# Editing a nanobody against a *Hexamita inflata* peptidylprolyl isomerase

The surface that this nanobody covered on the peptidylprolyl isomerase of *Hexamita inflata* was rich in tyrosine and phenylalanine, with an aspartate among the rings. Neighbouring loops offered aliphatic side chains and backbone groups for hydrogen bonding.

Target sequence: MNIEKKILRPGDGQHFPLRGQTITIHYTGAFTNKTVFDSSRHRNQVYRFRLGLDQTIKAFDIFYQMSLREHVVIKVPWQLAYGELGLPNVVPPKTDVMFDLELLKID

Starting nanobody: QVQLVESGGGLVQAGGSLRLSCTASGYTVSSLTMAWYRQAPGKERELVAAIYTDGSTLYADSVKGRFTISRDNTKNTVSLQMDSLKPEDTAVYYCNAVKRNDPSPMIKTFWGQGTQVTVSS

Nothing was measured in a lab: the structures were predicted, and each effect was judged from the computed interface. Residues are numbered sequentially along each chain, not by an antibody scheme.

At the start, the binder's CDR3 loop lay against the target's Tyr27, Asp38, Tyr47, Phe60 and Tyr82. CDR1, CDR2 and the framework met the target loop from Glu84 to Pro88.

## Tryptophan in place of Ser104, glutamine in place of Pro105

These CDR3 edits were expected to hurt badly. Ser104 had hydrogen-bonded to the target's Asp38 and Tyr82, while Pro105 lay against its Tyr27, Tyr47 and Phe60. The mutant could not be placed reliably, so crowding or lost nonpolar contact remained guesses.

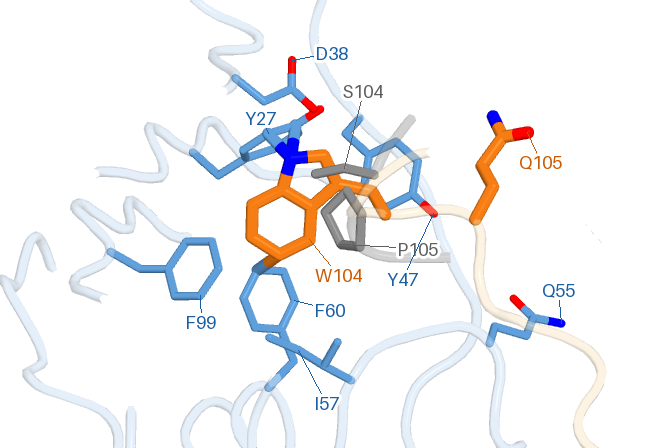
Tryptophan in place of Ser104 and glutamine in place of Pro105 (old gray, new orange), with target residues including Tyr27, Asp38 and Phe60 in blue. Dashes in these pictures mark polar contacts in a single prediction; the text goes by what most predictions agree on, which may be fewer bonds.

## Methionine in place of Thr33, arginine in place of Ser104

This pair was also expected to hurt severely. Thr33, in CDR1, had only grazed the target's Leu85, making the better-connected serine the likelier loss. No dependable structure emerged to check this.

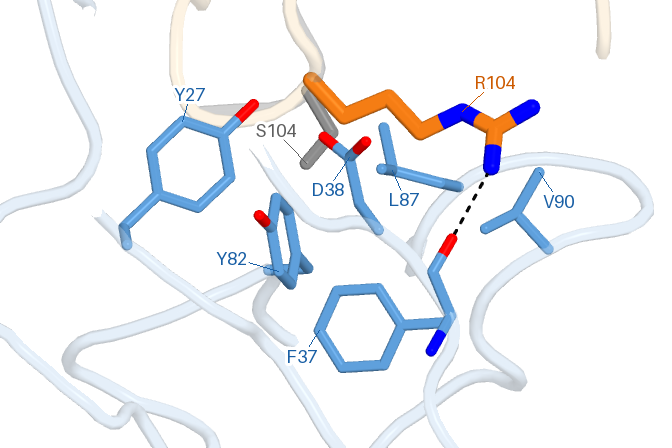
Arginine in place of Ser104, near the target's Asp38 and Tyr82.

## Valine in place of Pro103, glutamine in place of Lys108

Together these CDR3 edits were expected to help, and both were carried forward. Valine rested on the target's Tyr27 and Tyr47 as proline had, position 108 stayed peripheral, and the binder's Pro105 left the target's Tyr47. The contacts did not explain the gain.

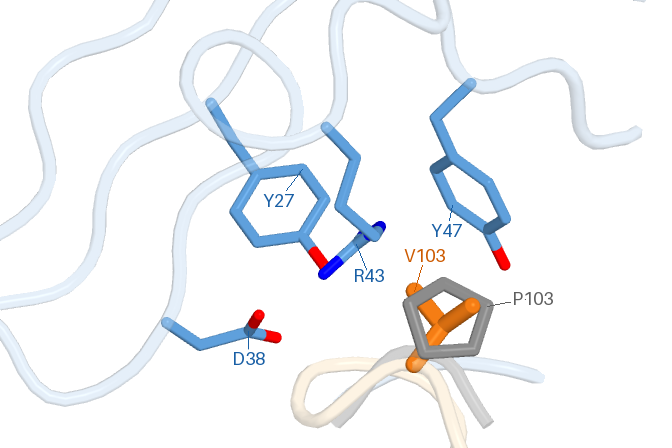
Valine in place of Pro103, beside the target's Tyr27 and Tyr47.

## Arginine in place of Ala35, threonine in place of Ser104

Compared with the best design so far, these edits were expected to hurt greatly. Arginine brought bulk and charge to a CDR1 site near the target's Leu85, and threonine added a branch near its Asp38. Either might have interfered, but the modelled arrangement was uncertain.

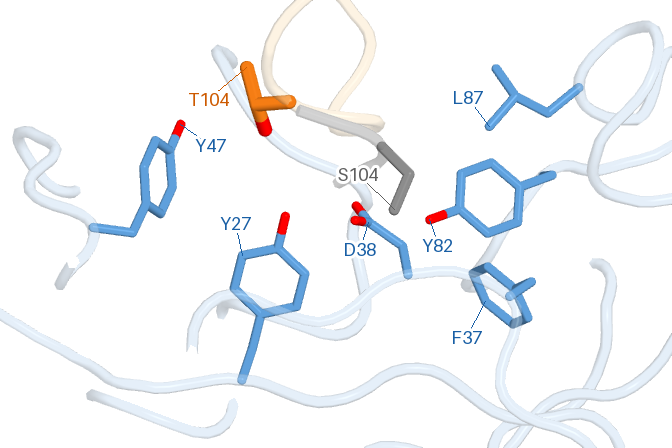
Threonine in place of Ser104, overlaid on the earlier pose near the target's Asp38 and Tyr82.

## Asparagine in place of Arg100, glutamine in place of Ser104, valine in place of Ile107

The three CDR3 edits were expected to hurt sharply. Asparagine loosened contact with the target's Leu87, and glutamine gave up serine's side-chain hydrogen bonds to its Asp38 and Tyr82. Both were plausible costs, while valine preserved the backbone bond to the target's Gln55.

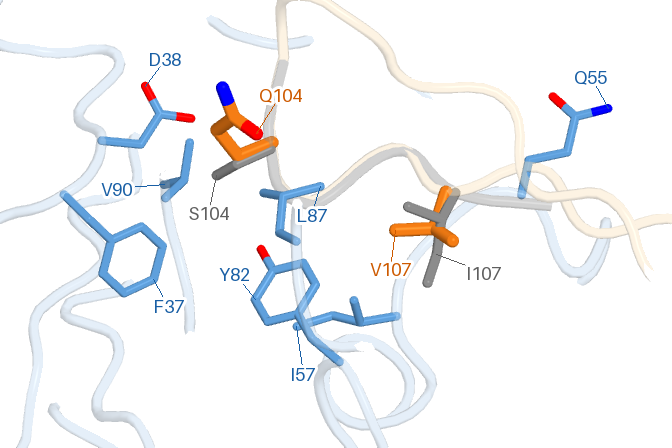
Glutamine in place of Ser104 and valine in place of Ile107, with the target's Asp38, Gln55 and Tyr82.

## Asparagine in place of Ser104, histidine in place of Ile107

This combination was expected to hurt badly. Asparagine still bonded to the target's Asp38 but lacked the side-chain bond to its Tyr82. Histidine stayed against the target's Ile57 without the backbone bond to its Gln55, suggesting a less securely held loop.

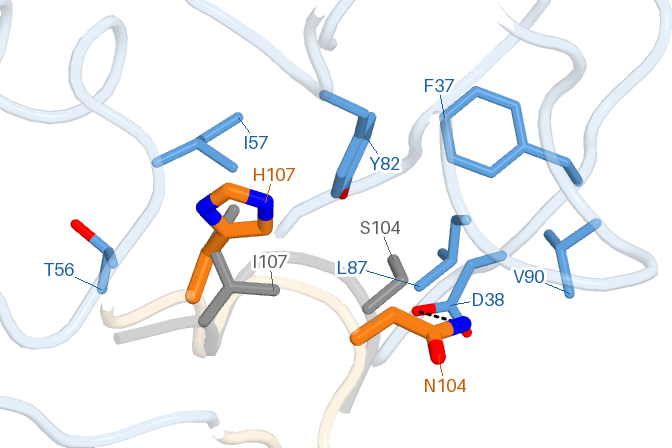
Asparagine in place of Ser104 and histidine in place of Ile107, with the target's Asp38 and Ile57.

## Valine in place of Thr33, lysine in place of Asn96, glycine in place of Arg100

These edits were expected to hurt. Valine reached the target's Pro88, and lysine, in CDR3, remained marginal. Glycine abandoned the target's Leu87, perhaps also making CDR3 more flexible. In the binder's framework, Tyr37 gained a hydrogen bond to the target's Glu84 as Leu47 lost its own.

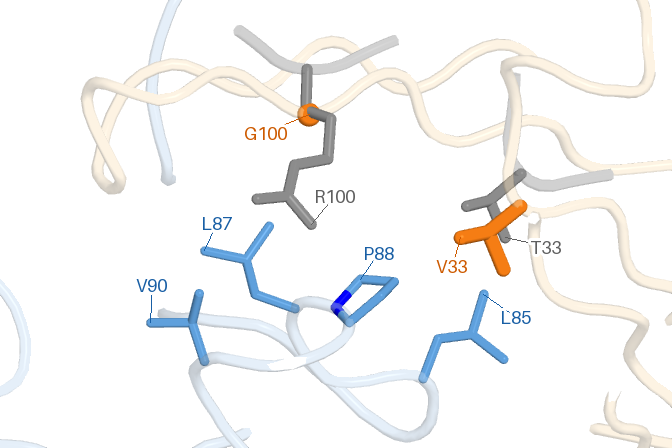
Glycine in place of Arg100 and valine in place of Thr33, near the target's Leu87 and Pro88.

## Glutamine in place of Tyr52, glutamate in place of Ile107

The pair was expected to hurt severely, and no trustworthy placement emerged. Tyr52, in CDR2, had bonded to the target's Leu85 backbone and covered its Pro88, while Ile107 lay against its Ile57. Polar replacements probably suited these greasy neighbours poorly.

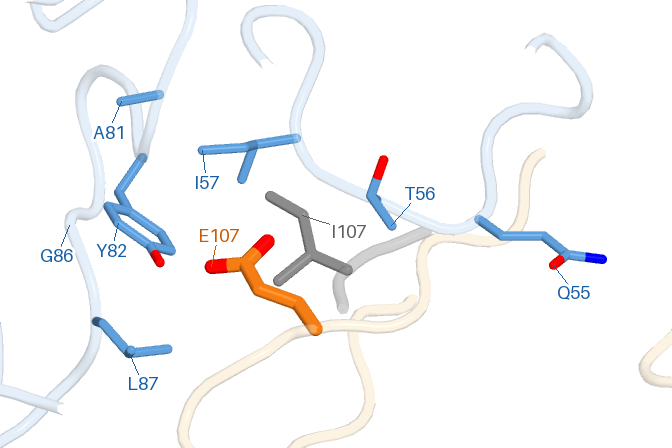
Glutamate in place of Ile107, near the target's Ile57 and Tyr82.

## Isoleucine in place of Arg100, valine in place of Ile107

These edits were expected to make little difference and were not kept. Isoleucine met the target's Leu87 and added its Pro88, while valine retained contact with its Gln55 and Ile57. Both sites apparently tolerated aliphatic replacements.

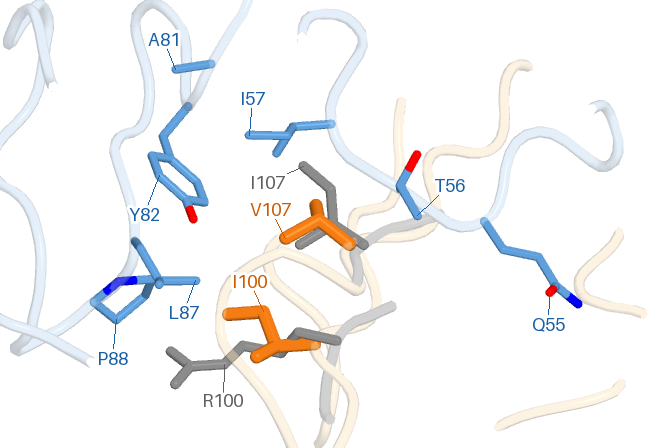
Isoleucine in place of Arg100 and valine in place of Ile107, with the target's Ile57, Leu87 and Pro88.

## Lysine in place of Leu58, glutamate in place of Asp102, proline in place of Val103

Expected neither to help nor to hurt, this set was left behind. Position 58, in CDR2, and position 102, in CDR3, only skimmed the target before and after. The restored proline lay on the target's Tyr27 and Tyr47 just as valine had.

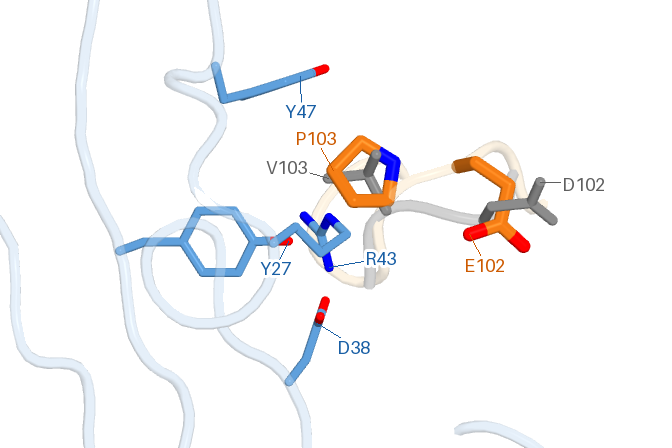
Proline in place of Val103 and glutamate in place of Asp102, near the target's Tyr27 and Tyr47.

## Alanine in place of Pro105, valine in place of Ile107

Little net change was expected, and neither edit was retained. Yet the contacts moved: position 105 now met the target's Phe37, Asp38 and Tyr82, while the binder's Met106 took over the target's Tyr27 and Phe60. These gains may have offset contacts lost by the binder's Val103 and Ser104.

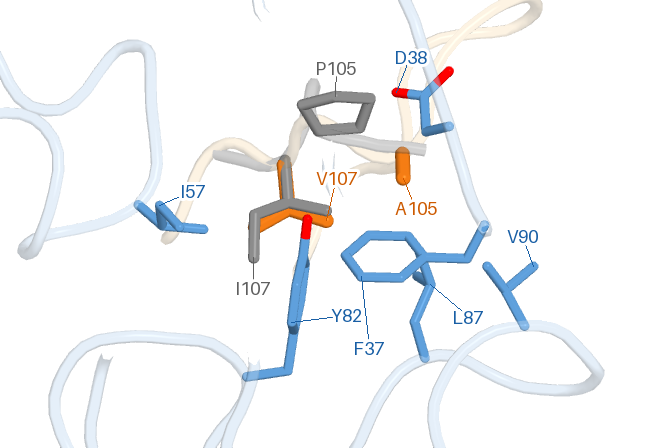
Alanine in place of Pro105 and valine in place of Ile107, near the target's Asp38 and Tyr82, with the old binder overlaid on the new pose.

## Proline in place of Thr33, glutamate in place of Asp102

These edits were expected to hurt greatly, although both original residues had scarcely met the target. Glutamate had been tolerated in an earlier mutant, so proline may have distorted CDR1. The predicted complex was too uncertain to tell.

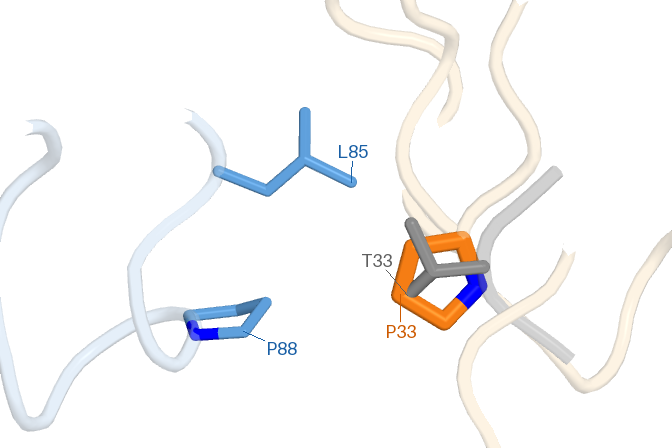
Proline in place of Thr33, near the target's Leu85 and Pro88.

## Leucine in place of Val98, phenylalanine in place of Arg100, isoleucine in place of Ser104

Making CDR3 greasier in this way was expected to hurt badly, and the binder found no convincing position. Val98 and Arg100 had faced the target's Leu85 and Leu87. One possible cause was the loss of serine's hydroxyl beside the target's Asp38.

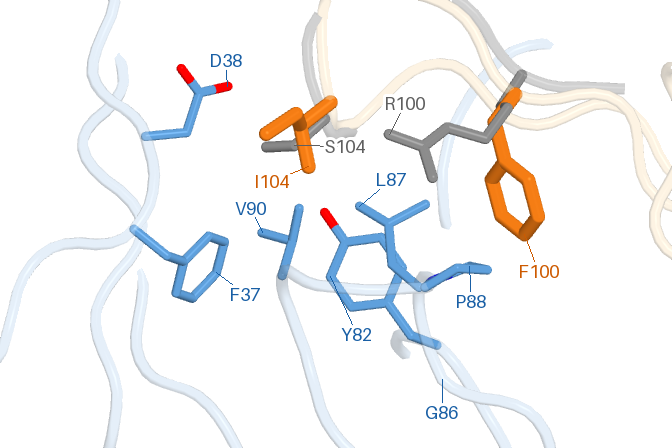
Isoleucine in place of Ser104 and phenylalanine in place of Arg100, with the target's Asp38 and Leu87.

## Arginine in place of Ser104, glutamine in place of Met106

This CDR3 pair was expected to hurt. Arginine found room against the target's Phe37, Leu87 and Val90 but lacked serine's side-chain bonds. Glutamine only brushed the target's Tyr47 and Gln55, where methionine had nestled. The losses apparently outweighed the new contacts.

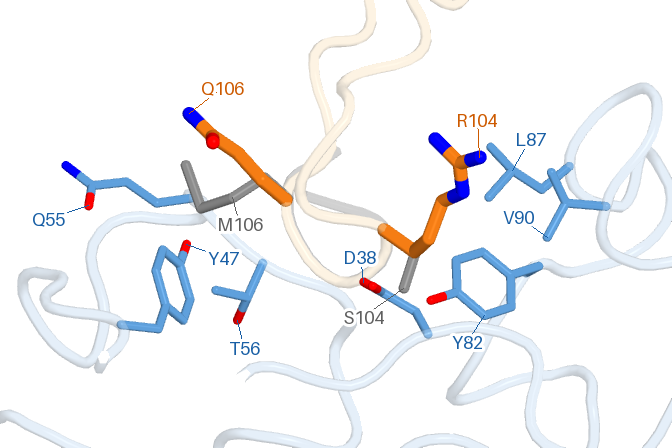
Arginine in place of Ser104 and glutamine in place of Met106, with the target's Asp38, Tyr47 and Leu87.

## Arginine in place of Pro105, serine in place of Gln108

Together these edits were expected to hurt. The binder shifted, taking position 105 from the target's Tyr27 and Phe60 to its Asp38, Leu87 and Val90, while serine settled against its Gln55. That partly nonpolar site may have been a poor home for arginine's charge.

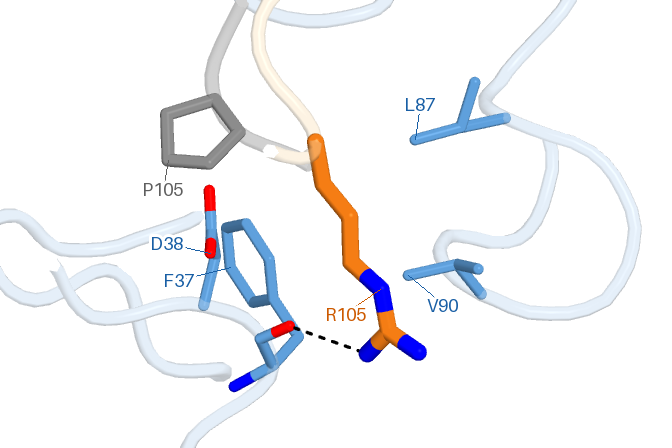
Arginine in place of Pro105, near the target's Asp38 and Val90, with the old binder overlaid on the new pose.

## Isoleucine in place of Thr33, tyrosine in place of Pro105

These edits were expected to help, and the mutant became the best design so far. Isoleucine reached the target's Pro88. The binder again shifted, setting tyrosine against the target's Leu87 and Val90, with backbone hydrogen bonds to its Asp38 and Tyr82.

The binder's Val103 left the target's Tyr27 and Tyr47, and Ser104 lost its bond to the target's Asp38, but Met106 gained the target's Tyr27 and Thr56. Better nonpolar contact from either edit could explain the benefit.

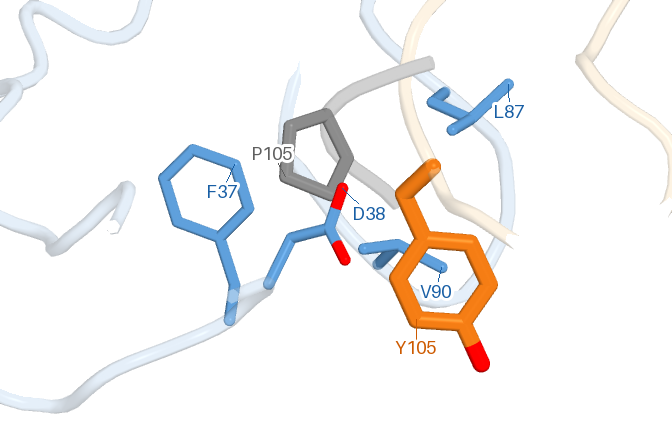
Tyrosine in place of Pro105, near the target's Leu87 and Val90, with the old binder overlaid on the new pose.

## Tyrosine in place of Asp102, proline in place of Val103, phenylalanine in place of Tyr105

This set was expected to help and was carried forward. Phenylalanine kept tyrosine's contacts, suggesting that the hydroxyl was dispensable. Proline leaned on the target's Arg43, which valine had only grazed, and the binder's Asn101 gained a bond to the target's Gln55 backbone. Position 102 still had no consistent partner, and no single edit could be credited.

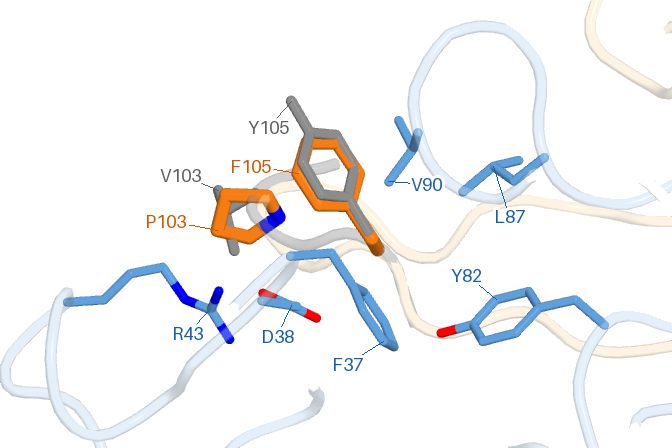
Phenylalanine in place of Tyr105 and proline in place of Val103, with the target's Arg43, Leu87 and Val90.

## Asparagine in place of Ser104, leucine in place of Phe105

The pair was expected to hurt severely. Asparagine engaged the target's Tyr27 and Tyr47, which serine had only brushed, and leucine kept phenylalanine's partners. The binder's Ile33 lost the target's Pro88, but the contacts did little to explain so large a drop.

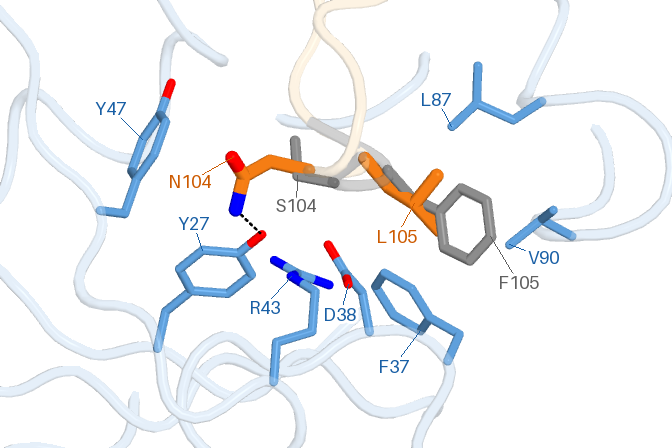
Asparagine in place of Ser104 and leucine in place of Phe105, with the target's Tyr27, Phe37 and Leu87.

## The resulting design

The best design overall carried isoleucine in place of Thr33, tyrosine in place of Asp102, phenylalanine in place of Pro105 and glutamine in place of Lys108. Its interface was confidently modelled and predicted to be far better than the starting one.

Final sequence: QVQLVESGGGLVQAGGSLRLSCTASGYTVSSLIMAWYRQAPGKERELVAAIYTDGSTLYADSVKGRFTISRDNTKNTVSLQMDSLKPEDTAVYYCNAVKRNYPSFMIQTFWGQGTQVTVSS

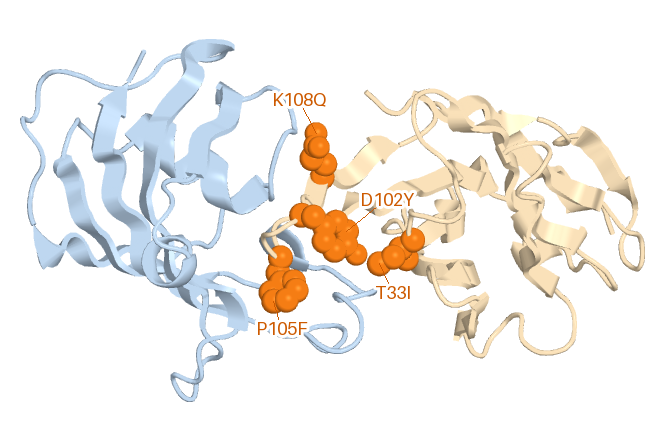
The final complex, with the target pale blue, the binder pale orange and side chains that differ from the start as orange spheres.

## What the predictions favored

The predictions favored a hydrophobic CDR3 tip held by backbone hydrogen bonds. That meant an aromatic ring at binder position 105 against the target's Leu87 and Val90, methionine at 106 among its Tyr27, Tyr47, Phe60 and Phe99, and a branched aliphatic residue at 107 against its Ile57 and Tyr82.

Around this tip, the binder's Asn101 and Gln108 supplied neutral amides that bonded to the target's backbone. The binder's Ile33, Leu47, Ala50 and Tyr52 provided largely nonpolar cover for the target loop from Glu84 to Pro88.

The predictions also favored keeping the binder's Ser104. Every mutant that replaced it fared worse, even after its hydrogen bonds had gone, although it was never edited alone. With the same caution about combined edits, the binder choices to avoid were proline at 33, glutamine, arginine or leucine at 105, and polar or charged side chains at 106 and 107.